# Mutating a minibinder against a YqgE/AlgH family protein

The target is a YqgE/AlgH family protein from Bacteroidota.

Target sequence: MRQSTEHRIQRGQVLLAHPLLEDQNFQQSVILLADHDEQGTVGFVLNDPLEYTLPQALEGAWPALPLHVGGPVDQDSLFYLHCRPDLIPGAHSIDGFLHWGGEYDVMHEMLTRGLLHAGHIRFFAGYSGWSPNQLNQEIDEGSWAIIPGNTVNCLSYQADLYQALKGHLPPDFRLWSNAPKEPTLN

Starting binder sequence: EDYFRGVRELLQILRYKNGITTYKFLNDDDEVVTVRLDADGNLLRYTRIDVEFDLFVRMLLRRRR

Backbone model:
């Protein structure tokens, strides 16, 4: 009996994709799990940057902060990971330090007033979602490795994050960790 | 076209430089509604999802106590 599966997944953990995972949304991805319960799991891909900043994409008074793709779900919405629940009411705690969401108009006002800075907040288009038991099944199939969230500075953008975390992959994952992200096929 | 019927709470408005606007709100029927319009006001996307099935919004609403 596999009793550890009931508590294997917790918010604040980080997923590392298997090096050969072929899903184009998650190839070599590093995903912060923002929440998890009986109805599913929500996360943000930390290492999928878009080529433009917020003011290059959006009208209004936005600082020149980068935008990442957080996942394939609801990419028409803006999501944010931050450490300032004192400035952004309604935020959801991940681990007591990291939070996500909160009142959008207040968040934008705090940015416009200069009270919220680049080191406080990161922005994502869309999120990653798993239905009940879906993430457990994917872990059982070998698609993901779970590592502690404190292994990663989630508020700091790092271009080679997956490569920096290779030492945390299980031994069988590490054998394949040098595979090209998009192998040439023909 | 009254895609904005029954707005209870506006969650987010994103105005893009290319003229697209995306509205996301909670309606009186407990649904999360997304309305995406192009620069001319033509509908690009309209979705309604029961709040119980939108994991993001359900978690957002837990914080209202």
């Amino acid at each position: 009996m596999r009793q550890s599966t009931e508590h294997r997944i917790q918010r604040g953990q980080v997923l590392l994709a298997h090096p050969l995972l072929e899903d184009q949304n998650f190839q070599q991805s590093v995903i912060l799990l923002a929440d998890h319960d009986e109805q599913g799991t929500v996360g943000f891909v930390l290492n999928d940057p878009l080529e433009y900043t917020l003011p290059q994409a959006l009208e209004g008074a936005w600082p020149a902060l980068p935008l990442h793709v957080g996942g394939p779900v609801d990419q028409d919405s803006l999501f944010y990971l931050h450490c300032r629940p004192d400035l952004i009411p309604g935020a959801h705690s991940i681990d007591g330090f990291l939070h996500w969401g909160g009142e959008y108009d207040v968040m934008h006002e705090m940015l416009t007033r200069g009270l919220l800075h680049a080191g406080h907040i990161r922005f994502f288009a869309g999120y990653s979602g798993w239905s009940p038991n879906q993430l457990n099944q994917e872990i059982d199939e070998g698609s993901w490795a779970i590592i502690p969230g404190n292994t990663v500075n989630c508020l700091s953008y790092q271009a080679d994050l997956y490569q920096a975390l290779k030492g945390h992959l299980p031994p069988d994952f590490r054998l394949w960790s040098n595979a090209p992200k998009e192998p040439t096929l023909n | 076209e009254d895609y904005f019927r029954g707005v209870r709470e506006l969650l987010q408005i994103l105005r893009y430089k290319n003229g697209i606007t995306t509205y996301k709100f909670l309606n009186d029927d407990d649904e999360v509604v997304t309305v995406r319009l192009d620069a001319d006001g033509n509908l690009l996307r309209y979705t309604r999802i029961d709040v119980e099935f939108d994991l993001f919004v359900r978690m957002l609403l837990r914080r209202r106590r």

All structures here are computer models, and every effect on binding is predicted from them rather than measured.

(1) Once p.Arg36Lys, p.Leu55Asn and p.Phe56Ile are made, the binder is predicted to hold the target about as tightly as the starting design does. Lys36 keeps the arginine's salt bridge to target Asp76. On the binder's helix, Asn55 trades leucine's packing against target Gly40, Thr41 and Val42 for a hydrogen bond to the backbone of target Trp130. Ile56 takes over the phenylalanine's place against target Phe79, Trp100 and Tyr127, and also reaches Val42. The exchanges seem to balance, and the starting design remains the parent sequence.

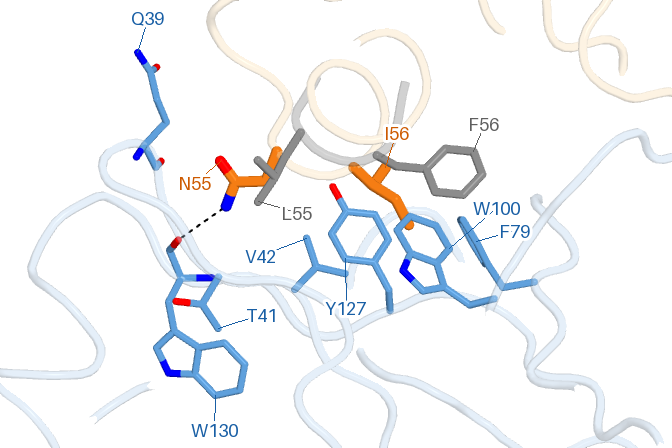
The p.Leu55Asn and p.Phe56Ile sites, with old side chains in gray, new ones in orange and target residues, including Val42, Phe79 and Trp130, in blue. In every panel, a dashed line is a polar contact in that particular model; the text follows the consensus of the predictions, so the two can differ.

(2) Within the binder, p.Val57Trp and p.Met59Arg together increase predicted affinity. Val57 has no stable partner, whereas Trp57 lies against target Phe79 and hydrogen-bonds to target Asp74. Met59 rests on target Asp35 and Val42; Arg59 forms salt bridges with target Asp35 and Asp37, bonds to the Gly40 backbone and leans on Trp100. A cation plausibly suits this acidic patch better than methionine, though either mutation could be driving the gain. Both enter the parent sequence.

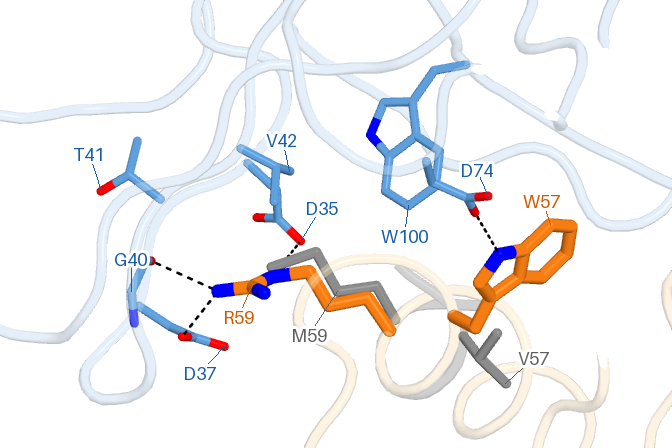
The p.Met59Arg and p.Val57Trp sites with target Asp35, Asp37, Asp74 and Trp100.

(3) The variant with p.Gln12Phe and p.Leu55Pro is modelled as a weaker binder than its parent. Gln12, on the binder's first strand, hydrogen-bonds to the backbone of target Leu78. Phenylalanine sits against target Ser77 and Tyr104 but cannot supply that bond. Pro55 gives up leucine's contact with target Gly129 and only grazes Val42 and Tyr127. Proline may also disturb the helix, since binder Trp57 loses its bond to target Asp74. Neither mutation is kept.

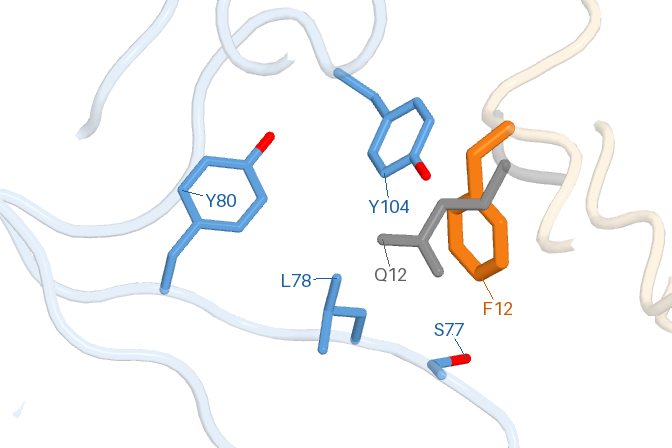
The p.Gln12Phe site beside target Ser77, Leu78 and Tyr104.

(4) Checked in silico, p.Gln12Arg with p.Arg36Leu and p.Arg63Gln looks like a large downgrade. The variant cannot be placed reliably on the target, so we can reason only from what the parent has. There, binder Gln12 bonds to the target's Leu78 backbone, Arg36 pairs with target Asp76, and Arg63 bonds to target His92. Disturbing these separate anchors at once is probably too much, and the parent sequence stands.

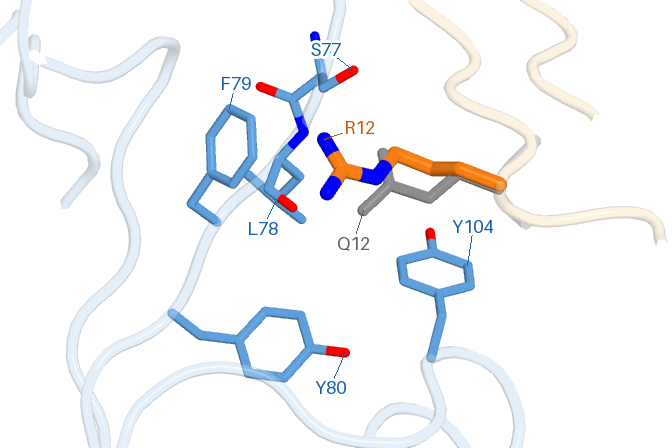
The p.Gln12Arg site, superimposed on the parent's pose, near target Leu78, Tyr80 and Tyr104.

(5) Combining p.Thr22Arg, p.Phe56Asn and p.Arg63Ala yields a binder expected to grip far less firmly than the parent. No trustworthy binding mode emerges. In the parent, Phe56 nestles among target Phe44, Phe79, Trp100 and Tyr127, an aromatic pocket that a small polar amide should fill poorly. However, Thr22 touches target Asp76 and Arg63 engages target His92, so their replacement may matter too. The variant is dropped.

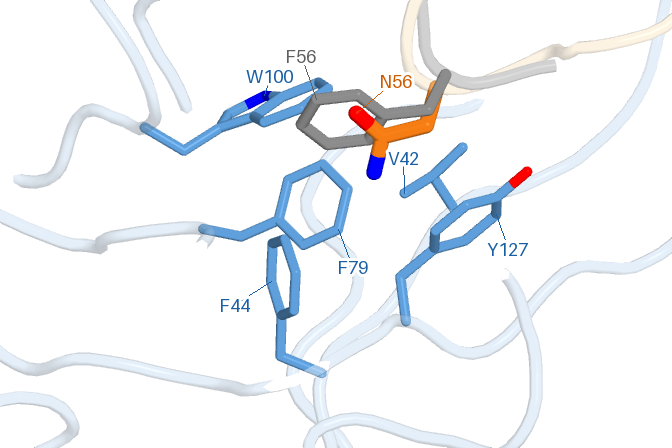
The p.Phe56Asn site among target Phe44, Phe79, Trp100 and Tyr127.

(6) With p.Lys24Ala, p.Thr34Ser and p.Phe56Tyr in place, the computed grip is about the same as the parent's. Ala24 loses lysine's salt bridge to target Asp74 and hydrogen bond to Ser77. Ser34, like the threonine, merely brushes target Asp76. Tyr56 stays in the aromatic pocket, meeting target Val42 instead of Phe44. New contacts elsewhere, including a hydrogen bond from binder Asp54 to target Tyr127, may offset the missing lysine. The parent sequence is unchanged.

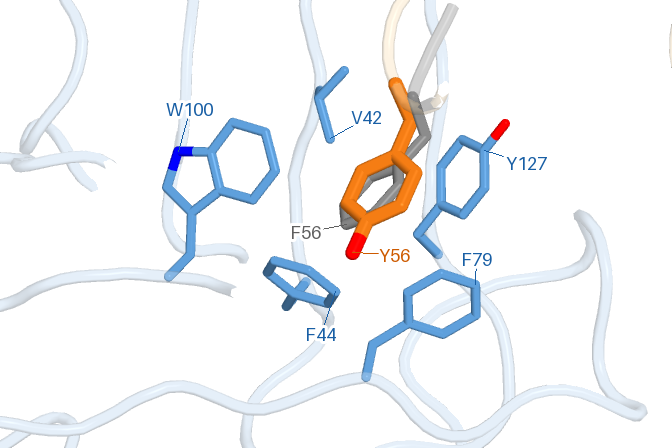
The p.Phe56Tyr site with target Val42, Phe44, Phe79, Trp100 and Tyr127.

(7) Introducing p.Leu14Phe, p.Phe56Met and p.Arg59Lys sharply decreases predicted affinity. The binder's placement becomes uncertain, so any explanation is tentative. Leu14 normally fits among target Leu58, Ser77, Leu78 and Tyr104, where a ring might be too bulky. Methionine brings a more flexible chain to position 56, and lysine may be unable to reproduce the network Arg59 makes with target Asp35, Asp37 and Gly40. None is carried forward.

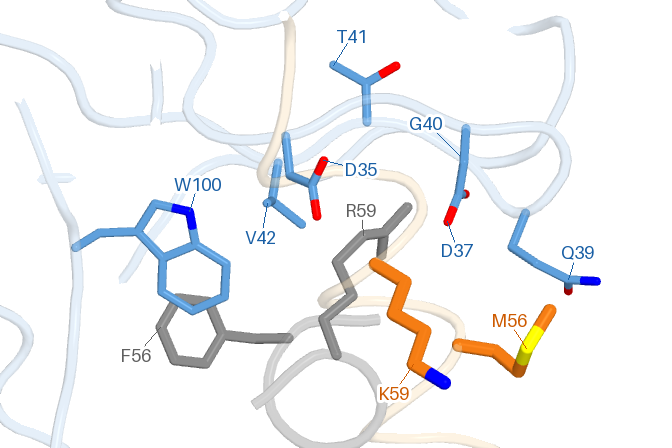
The p.Arg59Lys and p.Phe56Met sites, overlaid on the parent's pose, with target Asp35, Asp37 and Trp100.

(8) Built from the same parent, the p.Lys17Arg, p.Arg36Ile and p.Trp57Ala variant is predicted to be the weaker binder. In the binder's loop, Arg17 preserves the backbone pairing with target Ala57 and adds bonds to the backbone of target Pro55 and Leu58. But Ile36 touches target Asp76 without a salt bridge, and Ala57 abandons the tryptophan's contacts with target Asp74 and Phe79. Those losses apparently outweigh the loop's gains, so the parent stays.

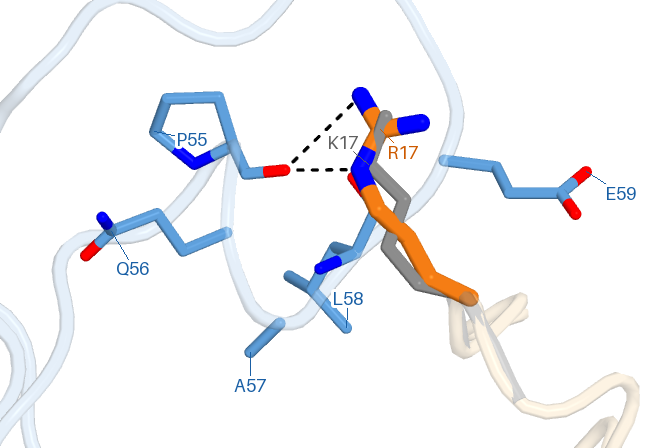
The p.Lys17Arg site alongside target Pro55 through Glu59.

(9) In the models, p.Leu60Glu looks like an upgrade. Glutamate still rests against target Trp100, as leucine does, and adds a hydrogen bond to the backbone of target Gly102. Its aliphatic stem seems to provide enough packing while the carboxylate finds a polar partner. Binder Phe56 loses touch with target Phe44, yet the net gain belongs to this lone mutation, which joins the parent sequence.

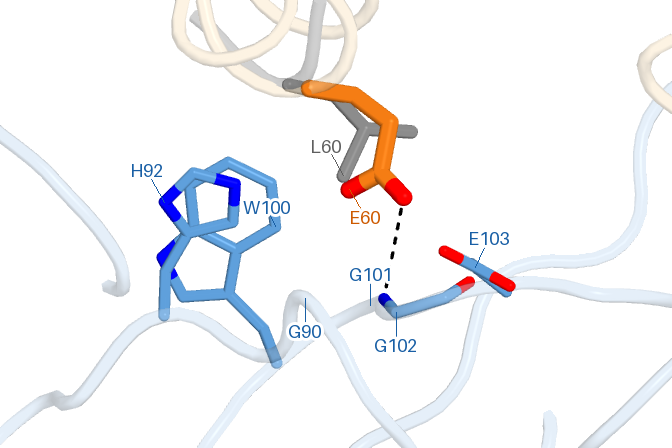
The p.Leu60Glu site near target His92, Trp100 and Gly102.

(10) Together, p.Thr22Val, p.Arg36Lys and p.Arg58Glu yield a binder predicted to grip more firmly than the parent. Val22 settles against target Asp76, which the threonine only skims in this parent, and Lys36 adds packing to the existing salt bridge there. Binder Tyr16 also picks up target Ala57. Meanwhile Glu58 forfeits arginine's salt bridge to target Asp37 and bond to Gln39. A closer fit around target Asp76 may compensate, but the contacts do not fully explain the gain. All three are kept.

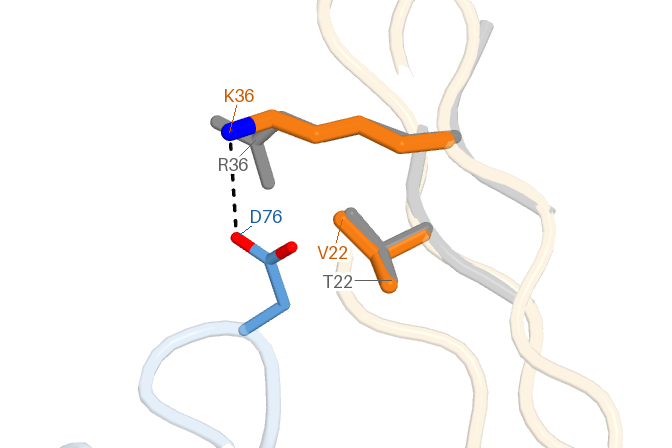
The p.Arg36Lys and p.Thr22Val sites with target Asp76.

(11) Once p.Gln12Tyr and p.Lys17Tyr are made, the binder is expected to hold far more loosely. The modelling gives no dependable arrangement of the complex. Tyr12 removes the amide that bonds to the target's Leu78 backbone, and Tyr17 puts a ring where a flexible lysine lies along target Ala57, Leu58 and Glu59. Either could unseat the binder's first strand, and neither is retained.

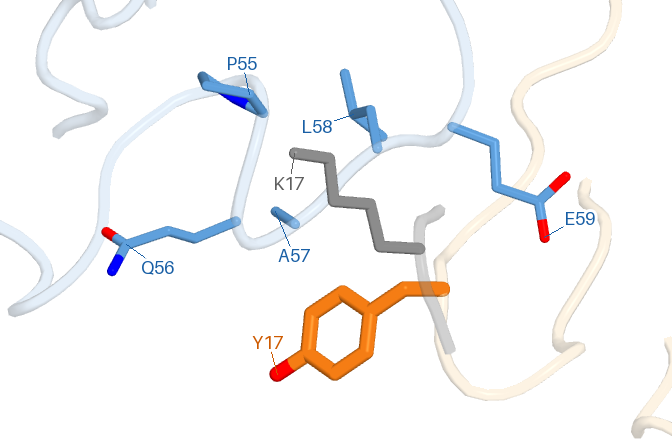
The p.Lys17Tyr site beside target Ala57, Leu58 and Glu59.

(12) Within the binder, p.Arg45Lys, p.Leu55Asn and p.Phe56Ile raise the computed affinity. Lys45 maintains the salt bridge to target Asp76. Where Leu55 simply rests on target Tyr127 and Gly129, Asn55 bonds to the backbone of target Thr41 and Trp130. Ile56 loses a backbone hydrogen bond to target Tyr127 but keeps the pocket contacts and adds Phe44, while binder Trp57 regains target Asp74 and Phe79. The same helix mutations bring no net gain in variant 1, so their value may depend on the surrounding sequence, or Lys45 may contribute. This becomes the parent sequence.

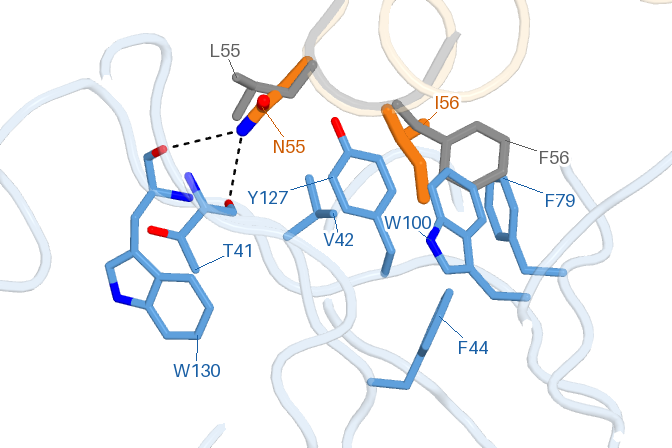
The p.Leu55Asn and p.Phe56Ile sites with target Thr41, Phe44, Tyr127 and Trp130.

(13) The p.Lys45Arg and p.Trp57Tyr variant is modelled as weaker than this new parent. Either basic residue at position 45 pairs with target Asp76. Tyr57, however, finds no lasting contact in place of the indole's hold on target Asp74 and Phe79, and neighbouring Asn55 and Ile56 shed some contacts too. That points to the tryptophan, without isolating it. The parent is retained.

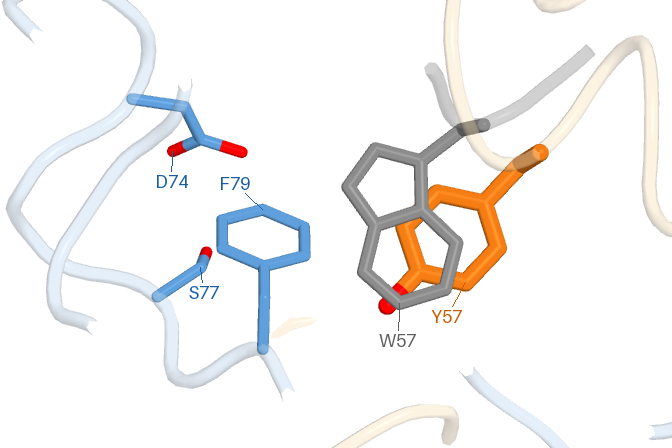
The p.Trp57Tyr site with target Asp74, Ser77 and Phe79.

(14) Evaluated computationally, p.Lys24Ser looks like a downgrade. Lys24 reaches from the binder's second strand to pair with target Asp74 and lie against Ser77. Serine is short and uncharged, so the salt bridge goes and little contact remains. A new bridge from binder Lys17 to target Glu59 is evidently not enough. This suggests that the accompanying mutations in variant 6 mask the cost of removing Lys24, which stays.

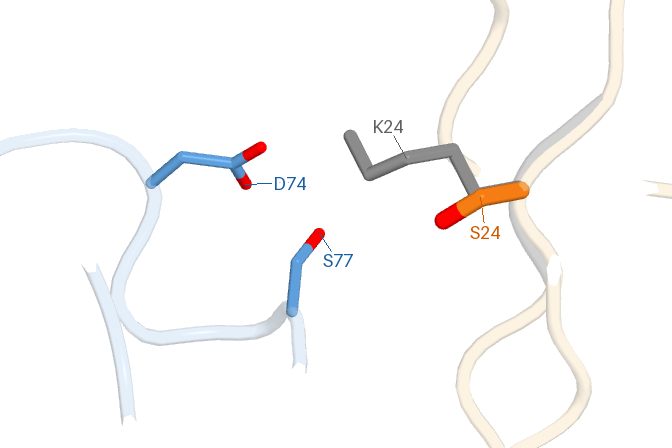
The p.Lys24Ser site next to target Asp74 and Ser77.

(15) Making p.Arg15Leu, p.Lys17Glu and p.Ile56Leu yields a far looser predicted grip, with no well-defined docking. In the parent, Arg15 and Lys17 pair through their backbones with target Glu59 and Ala57, and both lie against Glu59. Removing their positive charges and adding an acid could repel that glutamate. Leucine's different branching might also fit the aromatic pocket less well. The variant is set aside.

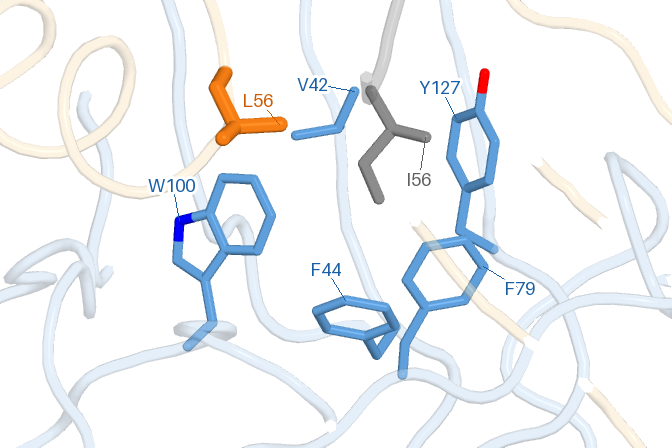
The p.Ile56Leu site, placed on the parent's pose, among target Phe44, Phe79, Trp100 and Tyr127.

(16) With p.Gln12Ser and p.Asn55Tyr, the binder is predicted to hold much more loosely than the parent. Ser12 still touches target Tyr104 but seems too short to bond to the Leu78 backbone. Tyr55 lies along target Gln39, Gly40 and Val42, bonding to the Gly40 backbone instead of Thr41 and Trp130. The lost hydrogen bonds at both sites are the likely cost, and neither mutation is adopted.

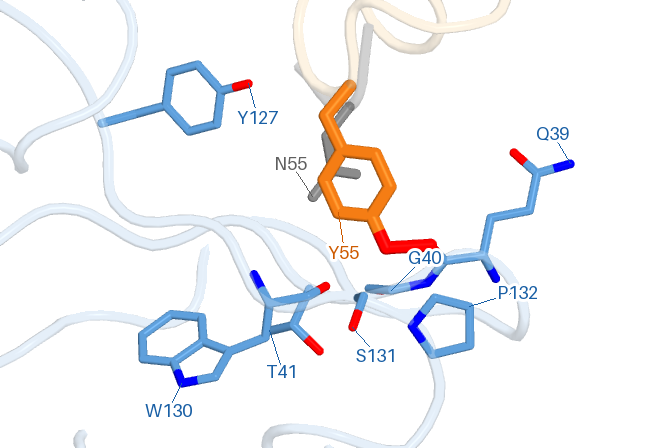
The p.Asn55Tyr site with target Gln39, Gly40, Thr41 and Trp130.

The best design overall is variant 12, which has a confidently modelled interface and is predicted to bind far better than the start. It carries p.Thr22Val, p.Arg36Lys, p.Arg45Lys, p.Leu55Asn, p.Phe56Ile, p.Val57Trp, p.Arg58Glu, p.Met59Arg and p.Leu60Glu.

Final binder sequence: EDYFRGVRELLQILRYKNGITVYKFLNDDDEVVTVKLDADGNLLKYTRIDVEFDNIWERELRRRR

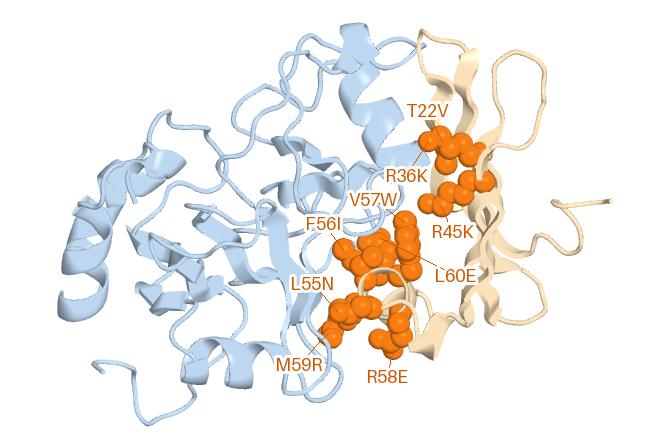
The final complex, with the target in pale blue, the binder in pale orange and side chains that differ from the start as orange spheres.

Along the binder's first strand and loop, the predictions favor Gln12 bonding to the target's Leu78 backbone, aliphatic Leu14 beside it, and basic residues at 15 and 17 near target Glu59. Across the rest of the sheet they favor positive charge, with Lys24 facing target Asp74 and lysine or arginine at 36 and 45 facing target Asp76.

On the helix, they favor a substantial hydrophobic side chain at 56 for the aromatic pocket, tryptophan at 57 against target Asp74 and Phe79, and arginine at 59 for target Asp35 and Asp37. Asn55 and Glu60 supply hydrogen bonds to the target's backbone, while the salt bridge from position 58 appears dispensable.

The predictions argue against trimming Lys24 to serine. More tentatively, because these mutations come in combinations, they also disfavor replacing Gln12 or Trp57, removing the charge at 17 or 36, and placing proline or tyrosine at 55 or a small polar residue at 56.